Fitting an antibody to an HNH endonuclease

How does a binder grip a surface where oily side chains lie among charged ones? It must cover the first without stranding the second away from water. That is the problem at this site on an HNH endonuclease from an unclassified Mesorhizobium, and the binder is an antibody Fv. Every structure and outcome here is a model's prediction, untested by experiment.

The target sequence is: MEKRAAHVAVYRAIRSGKLTRGCCEVCGSEKNVDAHHAVEIDSEAYSKPLDSIVWLCRSHHRRLHSRLRKQGGAA

The starting design is: VH: QVQLVQSGAEVKKPGSSVKVSCKASGGTLLYYKVSWVRQAPGQGLEWMGGIYPLLDFANYAQKFQGRVTITADESTSTAYMELSSLRSEDTAVYYCARGYLLLLRGGMSVWGKGTTVTVSS VL: QSVLTQPPSVSAAPGQKVTISCSGSSSNIGSQAVSWYQQLPGTAPKLLIYDNNKRPSGIPDRFSGSKSGTSATLGITGLQTGDEADYYCGTPDYSSGARVVFGGGTKLTVL

In silico complex, binder last:
């Protein structure tokens, strides 16, 4: 629920010009760049959705989520 | 708080290689970017390369491409930088630094104390 | 030869204000976030400013950062003798083959 609200906030901020989409922090690509809220190092990232953005291309964003699922399942 | 503990000083001959380690104490490297930055005597900071351990993705400054290899061991929270074909110009202090993906672009928030590498015959 | 240009030195008296400039290009400062580092004599660099104008916890608000176009500026007010250090700007740059570039450094003298 909070995750979806954070994504909507980012979308609206980009459309209004309050926020400019960045390049992928891993590879520098400008194509298909998504906002990642890094809850893995800041559990409150979704509650401050414009302050805690990591820009990632879709490829690296998917890889990051896949690796994070594997880390979280190792409890 | 996290500390980055680097391996000790090295004296090397030209043509050899050096491998410097950087261990996170009181934290992890897994979710962060780890960079290697060197500083020759009396000179400025020079970025050599970095790694994203969770993604196992490393990139290097063009100057060092082919001579430097940066790796990470997730199980020991340790990153490594190996520089081969050493020359006298490689005499420098070598720093590791950890940055947040979250806080990002170019921000290196935790630094090791540096490892002095001296290359002489 | 550094990709980012900084003055080699600046000076001011205790209590005064100083600014340190960092000049780059559209491939770095013009499009990417800027950070600033303080290096006290004989020590490792320390993050002072990130994301152009944000301070990490523990950095007093007399340190400030800004950027306009392809230039960034570090401001220091209320100068103290303990502020004598080298100051470096840094930023991502994908056009030069390097992923992070630094300025050449600025030596601040408080006198």
């Amino acid at each position: 629920m909070e995750k979806r609200a954070a994504h909507v906030a980012v979308y609206r901020a980009i459309r209004s010009g309050k926020l400019t989409r960045g390049c992928c922090e891993v590879c520098g690509s400008e194509k298909n760049v998504d906002a990642h809220h890094a809850v893995e190092i800041d559990s409150e990232a979704y509650s401050k959705p414009l302050d805690s953005i990591v820009w990632l291309c879709r490829s690296h964003h998917r890889r990051l989520h896949s690796r994070l699922r594997k880390q979280g399942g190792a409890a | 708080q996290v500390q980055l503990v680097q391996s000790g000083a090295e004296v090397k001959k030209p043509g050899s290689s050096v491998k410097v380690s950087c261990k996170a104490s009181g934290g992890t490297l897994l979710y962060y970017k780890v960079s290697w930055v060197r500083q020759a005597p009396g000179q400025g900071l020079e970025w050599m390369g970095g790694i994203y351990p969770l993604l196992d993705f490393a990139n290097y400054a063009q100057k060092f491409q082919g001579r430097v290899t940066i790796t990470a061991d997730e199980s020991t929270s340790t990153a490594y930088m190996e520089l081969s074909s050493l020359r006298s110009e490689d005499t420098a202090v070598y720093y590791c630094a950890r940055g947040y993906l979250l806080l990002l672009r170019g921000g290196m928030s935790v630094w090791g104390k540096g490892t002095t590498v001296t290359v002489s015959s | 030869q550094s990709v980012l240009t900084q003055p080699p030195s600046v000076s001011a008296a205790p209590g005064q204000k100083v600014t340190i400039s960092c000049s780059g290009s559209s491939s770095n400062i013009g499009s990417q976030a800027v950070s600033w580092y303080q290096q006290l004599p004989g020590t490792a660099p320390k993050l002072l400013i990130y994301d152009n104008n944000k301070r990490p916890s523990g950095i007093p608000d007399r340190f400030s950062g800004s950027k306009s176009g392809t230039s960034a500026t570090l401001g220091i007010t209320g100068l103290q003798t303990g502020d004598e250090a080298d100051y470096y700007c840094g930023t991502p740059d994908y056009s030069s083959g390097a992923r992070v570039v630094f300025g050449g450094g600025t030596k601040l003298t408080v006198l």

Numbering runs sequentially along each chain. Binder residues carry VH or VL, and unmarked ones are the target's. Each variant is compared with the baseline, the best design so far, which begins as the starting design.

Is a variant with VH leucine 30 to phenylalanine, tyrosine 32 to histidine, tyrosine 100 to leucine and leucine 102 to phenylalanine worth pursuing? No, it is predicted to bind worse. VH Phe30 keeps Gln71 and VH Phe102 settles against Val54 and Leu64, but both replaced tyrosines had covered Ile41, and neither successor does. Uncovering that oily side chain may be the cost.

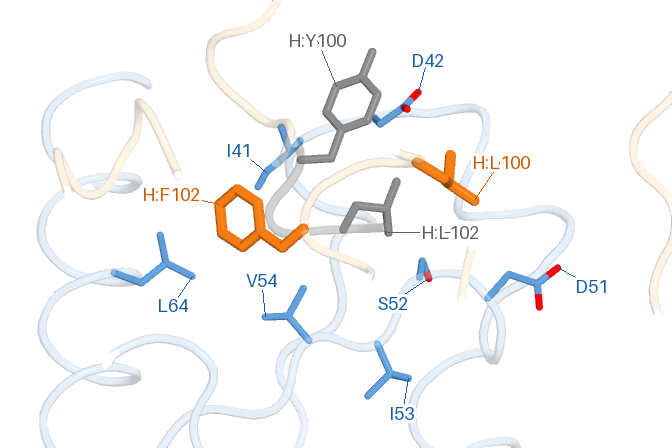
VH leucine 102 to phenylalanine and tyrosine 100 to leucine near Ile41, Val54 and Leu64, with old side chains gray, new ones orange and target residues blue. Each close-up shows one of several predicted models, with close polar atoms joined by dashes; the text goes by what most predictions agree on, which may be fewer bonds.

Do VH tyrosine 31 to arginine, leucine 102 to threonine, leucine 104 to tyrosine and arginine 105 to leucine give the target a stronger partner? No, a weaker one is predicted. In CDR-H1, VH Arg31 hydrogen-bonds to the Glu40 backbone but gives up the tyrosine's contact with Leu68. VH Tyr52 also loses its bond to the Glu25 backbone, so the blame may be shared.

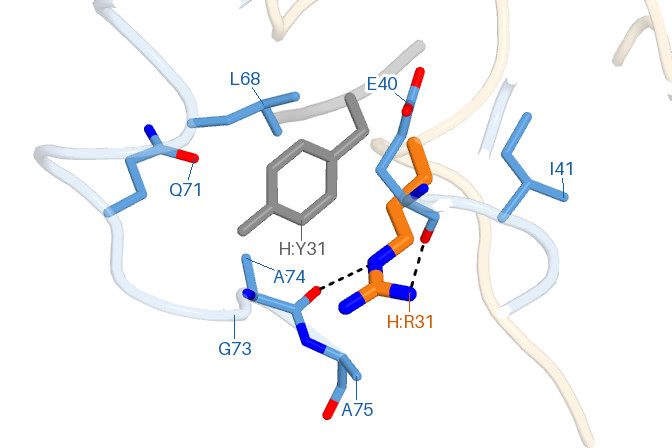
VH tyrosine 31 to arginine, with Glu40, Ile41 and Leu68.

Does a variant with VH leucine 54 to glycine, leucine 104 to isoleucine and arginine 105 to tyrosine, plus VL lysine 54 to asparagine, outperform the baseline? No, it is predicted to underperform badly. It cannot be placed reliably on the target, so its contacts are unknown. The likeliest cause is losing VH Leu54, which lay against helix residues Leu64, Arg67 and Leu68; the other three only grazed the target.

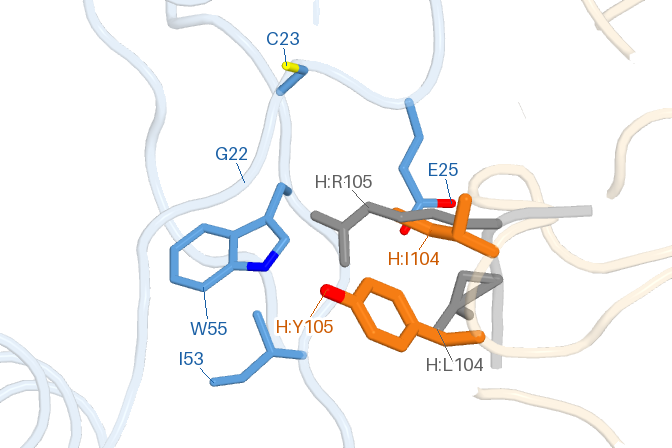
VH arginine 105 to tyrosine and leucine 104 to isoleucine, overlaid on the earlier pose near Glu25, Ile53 and Trp55.

Do VH leucine 104 to glycine and arginine 105 to lysine, with VL serine 31 to arginine and proline 92 to asparagine, gain or lose affinity? They gain predicted affinity, and all four enter the baseline. Where the serine had no steady partner, VL Arg31 in CDR-L1 forms a salt bridge with Glu30. The others make little contact, so this charge pairing is a plausible, though unisolated, cause.

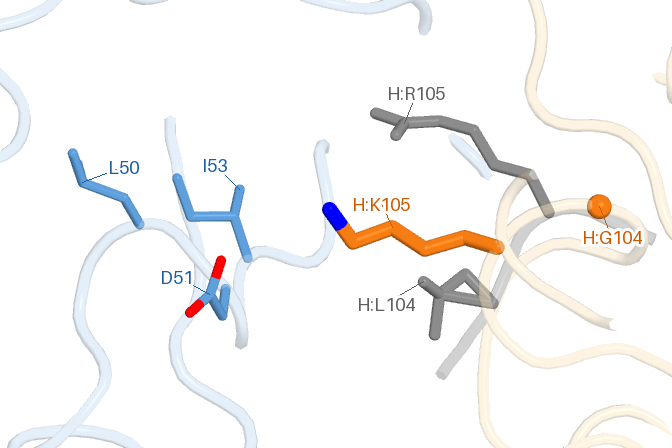
VH arginine 105 to lysine and leucine 104 to glycine near Leu50, Asp51 and Ile53, with the old binder overlaid on the new pose.

Is VH glycine 106 to arginine worth pursuing? Not on its own; predicted binding is about unchanged, and the baseline stays. The arginine gives this previously idle CDR-H3 position a salt bridge with Asp42. Perhaps shedding water and fixing a flexible side chain cost what the bridge earns.

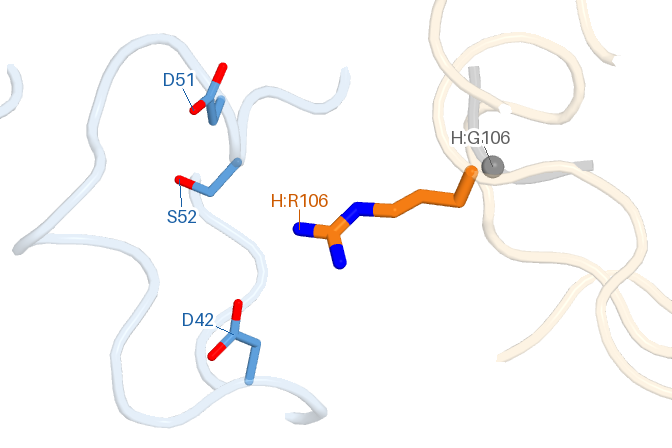
VH glycine 106 to arginine, with Asp42, Asp51 and Ser52.

Does VH leucine 55 to alanine, with VL tyrosine 94 to serine, glycine 97 to leucine and alanine 98 to proline, make a stronger partner? No, a much weaker one is expected. VH Ala55 keeps Val26 but loses Arg63 and Leu64, while VL Ser94 lets go of Cys23 and Gly28. VL Pro98 reaches Gly28, apparently too little to replace the lost bulk.

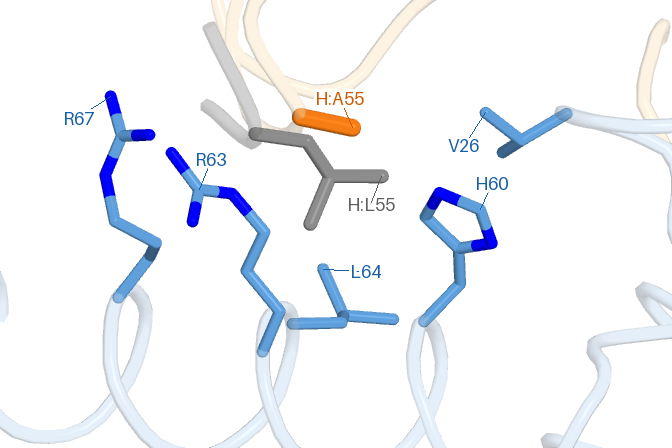
VH leucine 55 to alanine, with Val26, Arg63 and Leu64.

Does VH phenylalanine 57 to tyrosine outperform the baseline? No, they perform about alike in the model, so phenylalanine stays. Either CDR-H2 ring rests on Val26 and His60, and the added hydroxyl finds no bonding partner.

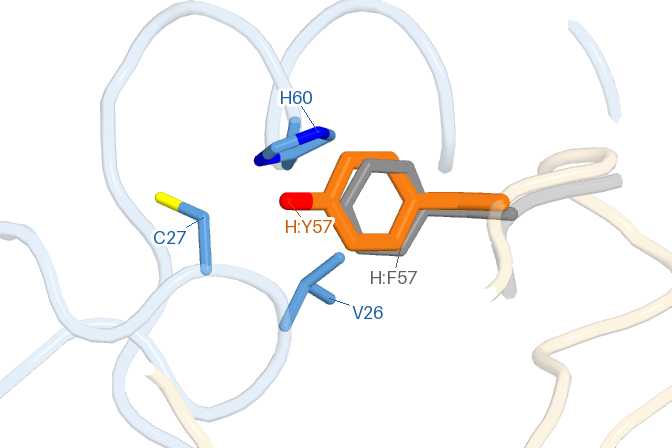
VH phenylalanine 57 to tyrosine, with Val26, Cys27 and His60.

Do VH tyrosine 31 to arginine and phenylalanine 57 to threonine gain or lose affinity? They lose predicted affinity. This time VH Arg31 keeps Leu68 but misses Ile41, VH Thr57 misses His60, and VL Ala98 leaves Cys27. Broad rings seem to span these patches better.

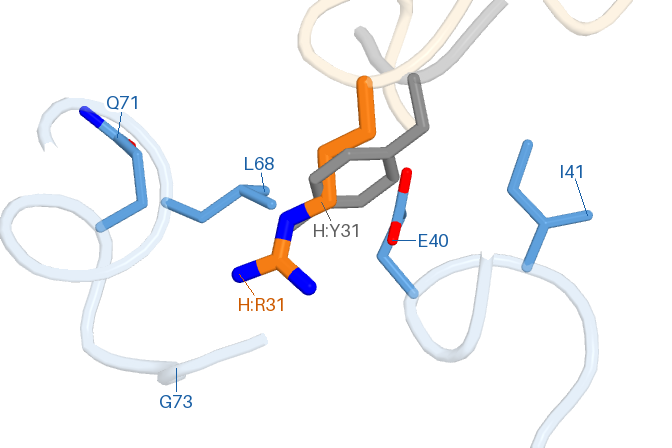
VH tyrosine 31 to arginine, with Glu40, Ile41 and Leu68.

Is a variant with VH tyrosine 31 to histidine, tyrosine 32 to serine, leucine 55 to phenylalanine and lysine 105 to arginine worth pursuing? No, it is predicted to bind far worse. VH His31 keeps only Ile41, VH Ser32 has no steady contact, and VH Leu30 leaves Gln71. VH Phe55 retains the leucine's packing but not its backbone bond to Arg63. New packing by VH Leu102 seemingly cannot offset the loosened CDR-H1.

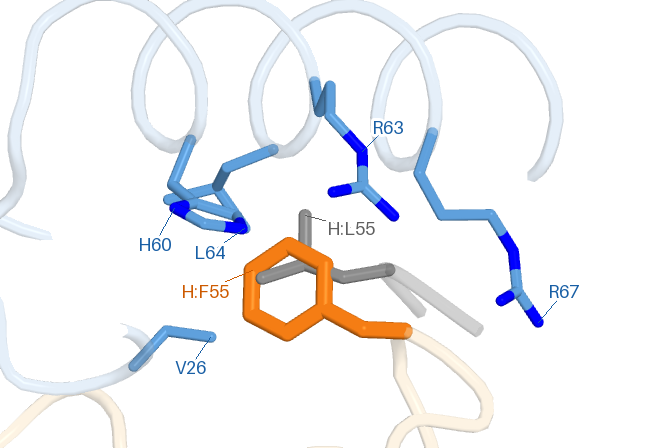
VH leucine 55 to phenylalanine, with Val26, Arg63 and Leu64.

Does VH asparagine 59 to tryptophan give the target a stronger partner? Yes, the model predicts a stronger one, and it becomes the baseline. The asparagine only brushed Val26, whereas tryptophan lies against it and hydrogen-bonds to its backbone. An indole suits this spot, offering both an oily face and an NH donor. Nearby contacts rearrange, with VL Tyr94 now bonding to Glu30.

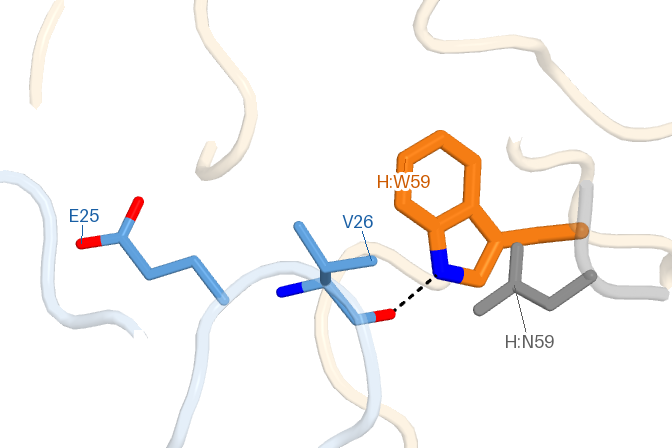
VH asparagine 59 to tryptophan, with Glu25 and Val26.

Does VH tyrosine 32 to asparagine outperform the baseline? No, its predicted binding falls far short. The contact with Ile41 disappears and the pose shifts. This lone swap suggests that the ring helps seat the whole antibody, a job a small polar amide cannot do.

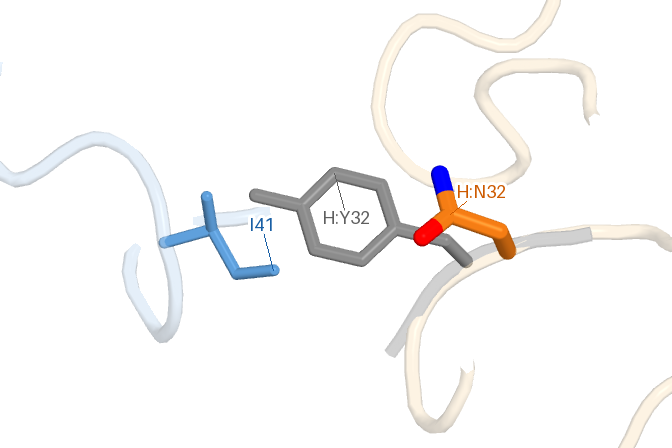
VH tyrosine 32 to asparagine, with Ile41.

Do VH lysine 33 to serine and phenylalanine 57 to tyrosine gain or lose affinity? They gain predicted affinity, and both are kept. Neither residue at VH 33 holds the target, and VH Tyr57 keeps Val26 but drops Cys27, so direct contacts don't explain it. Elsewhere, VH Tyr100 gains Ala38 and a hydrogen bond to His36, while VH Glu74 loses its salt bridge to Arg67. Since the tyrosine swap was neutral earlier, removing the lysine may let the loops resettle.

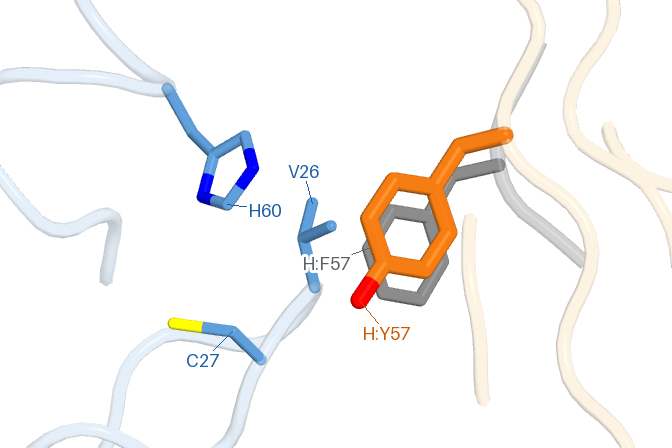
VH phenylalanine 57 to tyrosine, with Val26, Cys27 and His60.

Is a variant with VH tyrosine 32 to valine, tyrosine 52 to arginine and leucine 54 to isoleucine, plus VL tyrosine 94 to phenylalanine, worth pursuing? No, it is expected to bind much worse. VH Ile54 preserves the helix contacts, but VH Val32 scarcely reaches Ile41 and VH Arg52 abandons Leu64. Lacking a hydroxyl, VL Phe94 loses the bonds to the Cys24 and Glu25 backbone. VH Tyr100 loses its hydrogen bonds too, leaving several suspects.

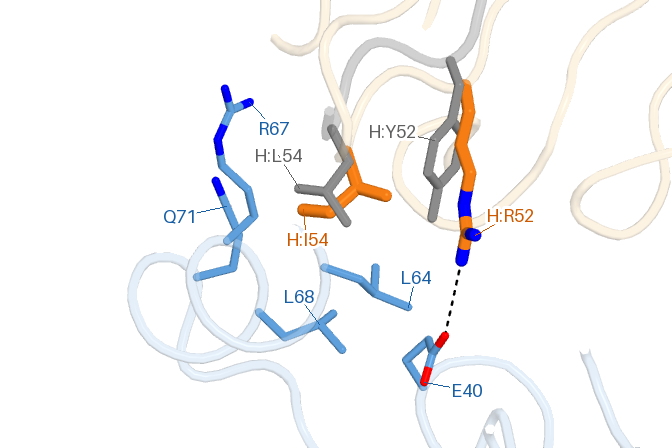
VH leucine 54 to isoleucine and tyrosine 52 to arginine, with Glu40, Leu64, Arg67 and Leu68.

Do VH tyrosine 31 to lysine and tyrosine 100 to phenylalanine, with VL lysine 54 to arginine and arginine 99 to asparagine, make a stronger partner? No, a far weaker one is predicted. VH Lys31 loses Leu68 and Gln71, and VH Phe100 cannot hydrogen-bond to His36 or Glu40 as the tyrosine did. CDR-H3 also loses backbone bonds to Glu25. A new salt bridge from VL Arg54 to Asp51 apparently cannot compensate.

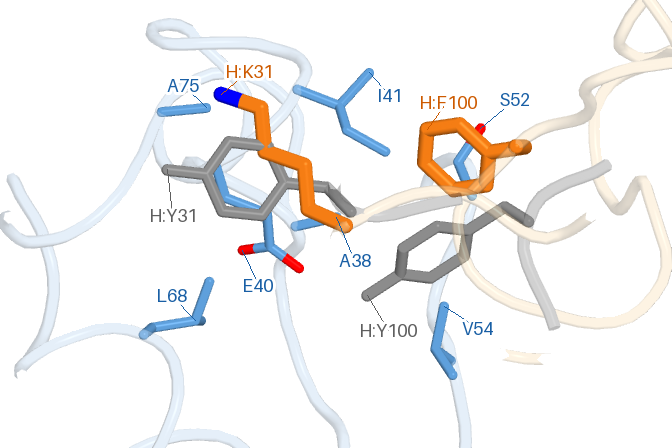
VH tyrosine 100 to phenylalanine and tyrosine 31 to lysine, with Ala38, Glu40, Ile41 and Leu68.

Does a variant with VH threonine 28 to serine, leucine 103 to serine and glycine 106 to arginine, plus VL alanine 33 to glycine, outperform the baseline? Yes, it is predicted to, and all four carry forward. VH Ser103 keeps the backbone bond to Glu25, while VH Arg106 now lies against Ile41 and bonds to the Ser52 backbone. The other two make no steady contact. That arginine was neutral earlier, so any benefit probably depends on its changed surroundings.

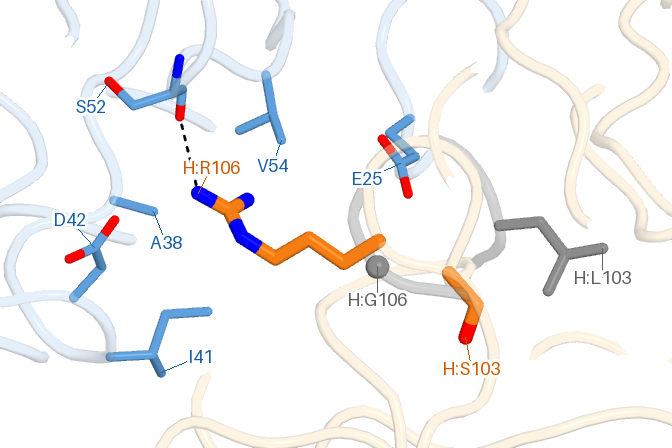
VH glycine 106 to arginine and leucine 103 to serine, with Glu25, Ile41 and Ser52.

Do VH leucine 54 to aspartate, leucine 55 to glutamine, aspartate 56 to glutamine and tyrosine 100 to isoleucine gain or lose affinity? They lose a great deal of predicted affinity. VH Asp54 and VH Gln55 keep their backbone bonds to Arg67 and Arg63 but uncover Leu64 and Leu68, and VH Ile100 retains only Ile41. Despite its arginines, this helix seems to want oily partners.

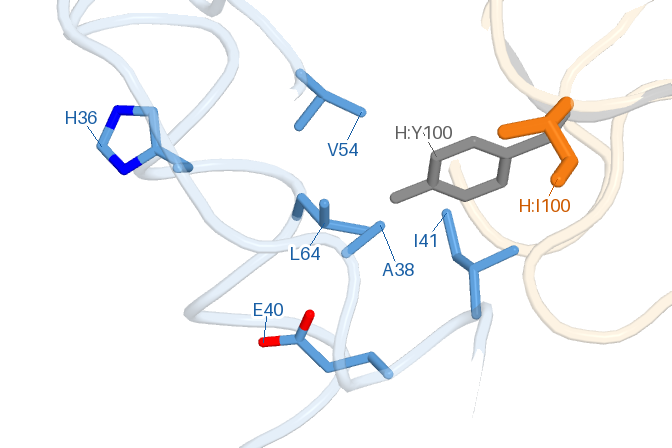
VH tyrosine 100 to isoleucine, with His36, Glu40, Ile41 and Val54.

The best design overall is therefore the baseline carrying VH Arg106, which has a confidently modelled interface and is predicted to bind far better than the start.

Its sequence is: VH: QVQLVQSGAEVKKPGSSVKVSCKASGGSLLYYSVSWVRQAPGQGLEWMGGIYPLLDYAWYAQKFQGRVTITADESTSTAYMELSSLRSEDTAVYYCARGYLLSGKRGMSVWGKGTTVTVSS VL: QSVLTQPPSVSAAPGQKVTISCSGSSSNIGRQGVSWYQQLPGTAPKLLIYDNNKRPSGIPDRFSGSKSGTSATLGITGLQTGDEADYYCGTNDYSSGARVVFGGGTKLTVL

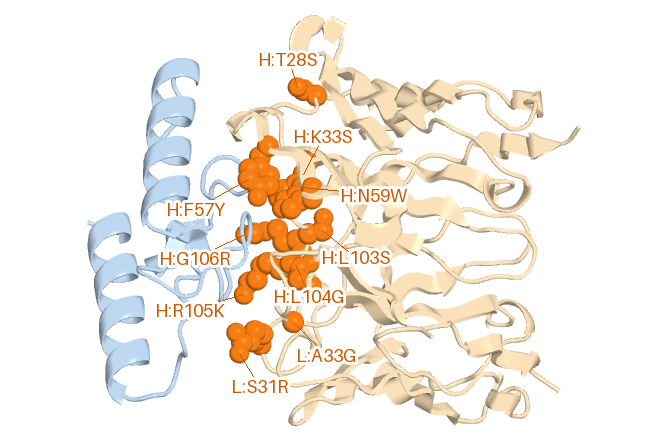
The final complex, with the target pale blue, the binder pale orange and side chains changed from the start as orange spheres.

So what does this target want? The predictions favor aromatic cover around Ile41 and Leu68 from VH Tyr31 and VH Tyr32, and oily side chains at VH 54 and 55 against the Leu64 helix. They favor rings that also hydrogen-bond: VH Trp59 at Val26, and VH Tyr100 at His36 and Glu40. In the best design, the backbone of VH 102 to 104 holds Glu25, VL Tyr94 covers Cys23 and Gly28, and VL Arg31 and VL Lys54 pair with Glu30 and Asp51. Single swaps support only VH Tyr32 and VH Trp59 directly; the rest is inferred from combinations. The predictions argue against shrinking these anchors, making the oily ones polar, or counting on an extra salt bridge to replace lost packing.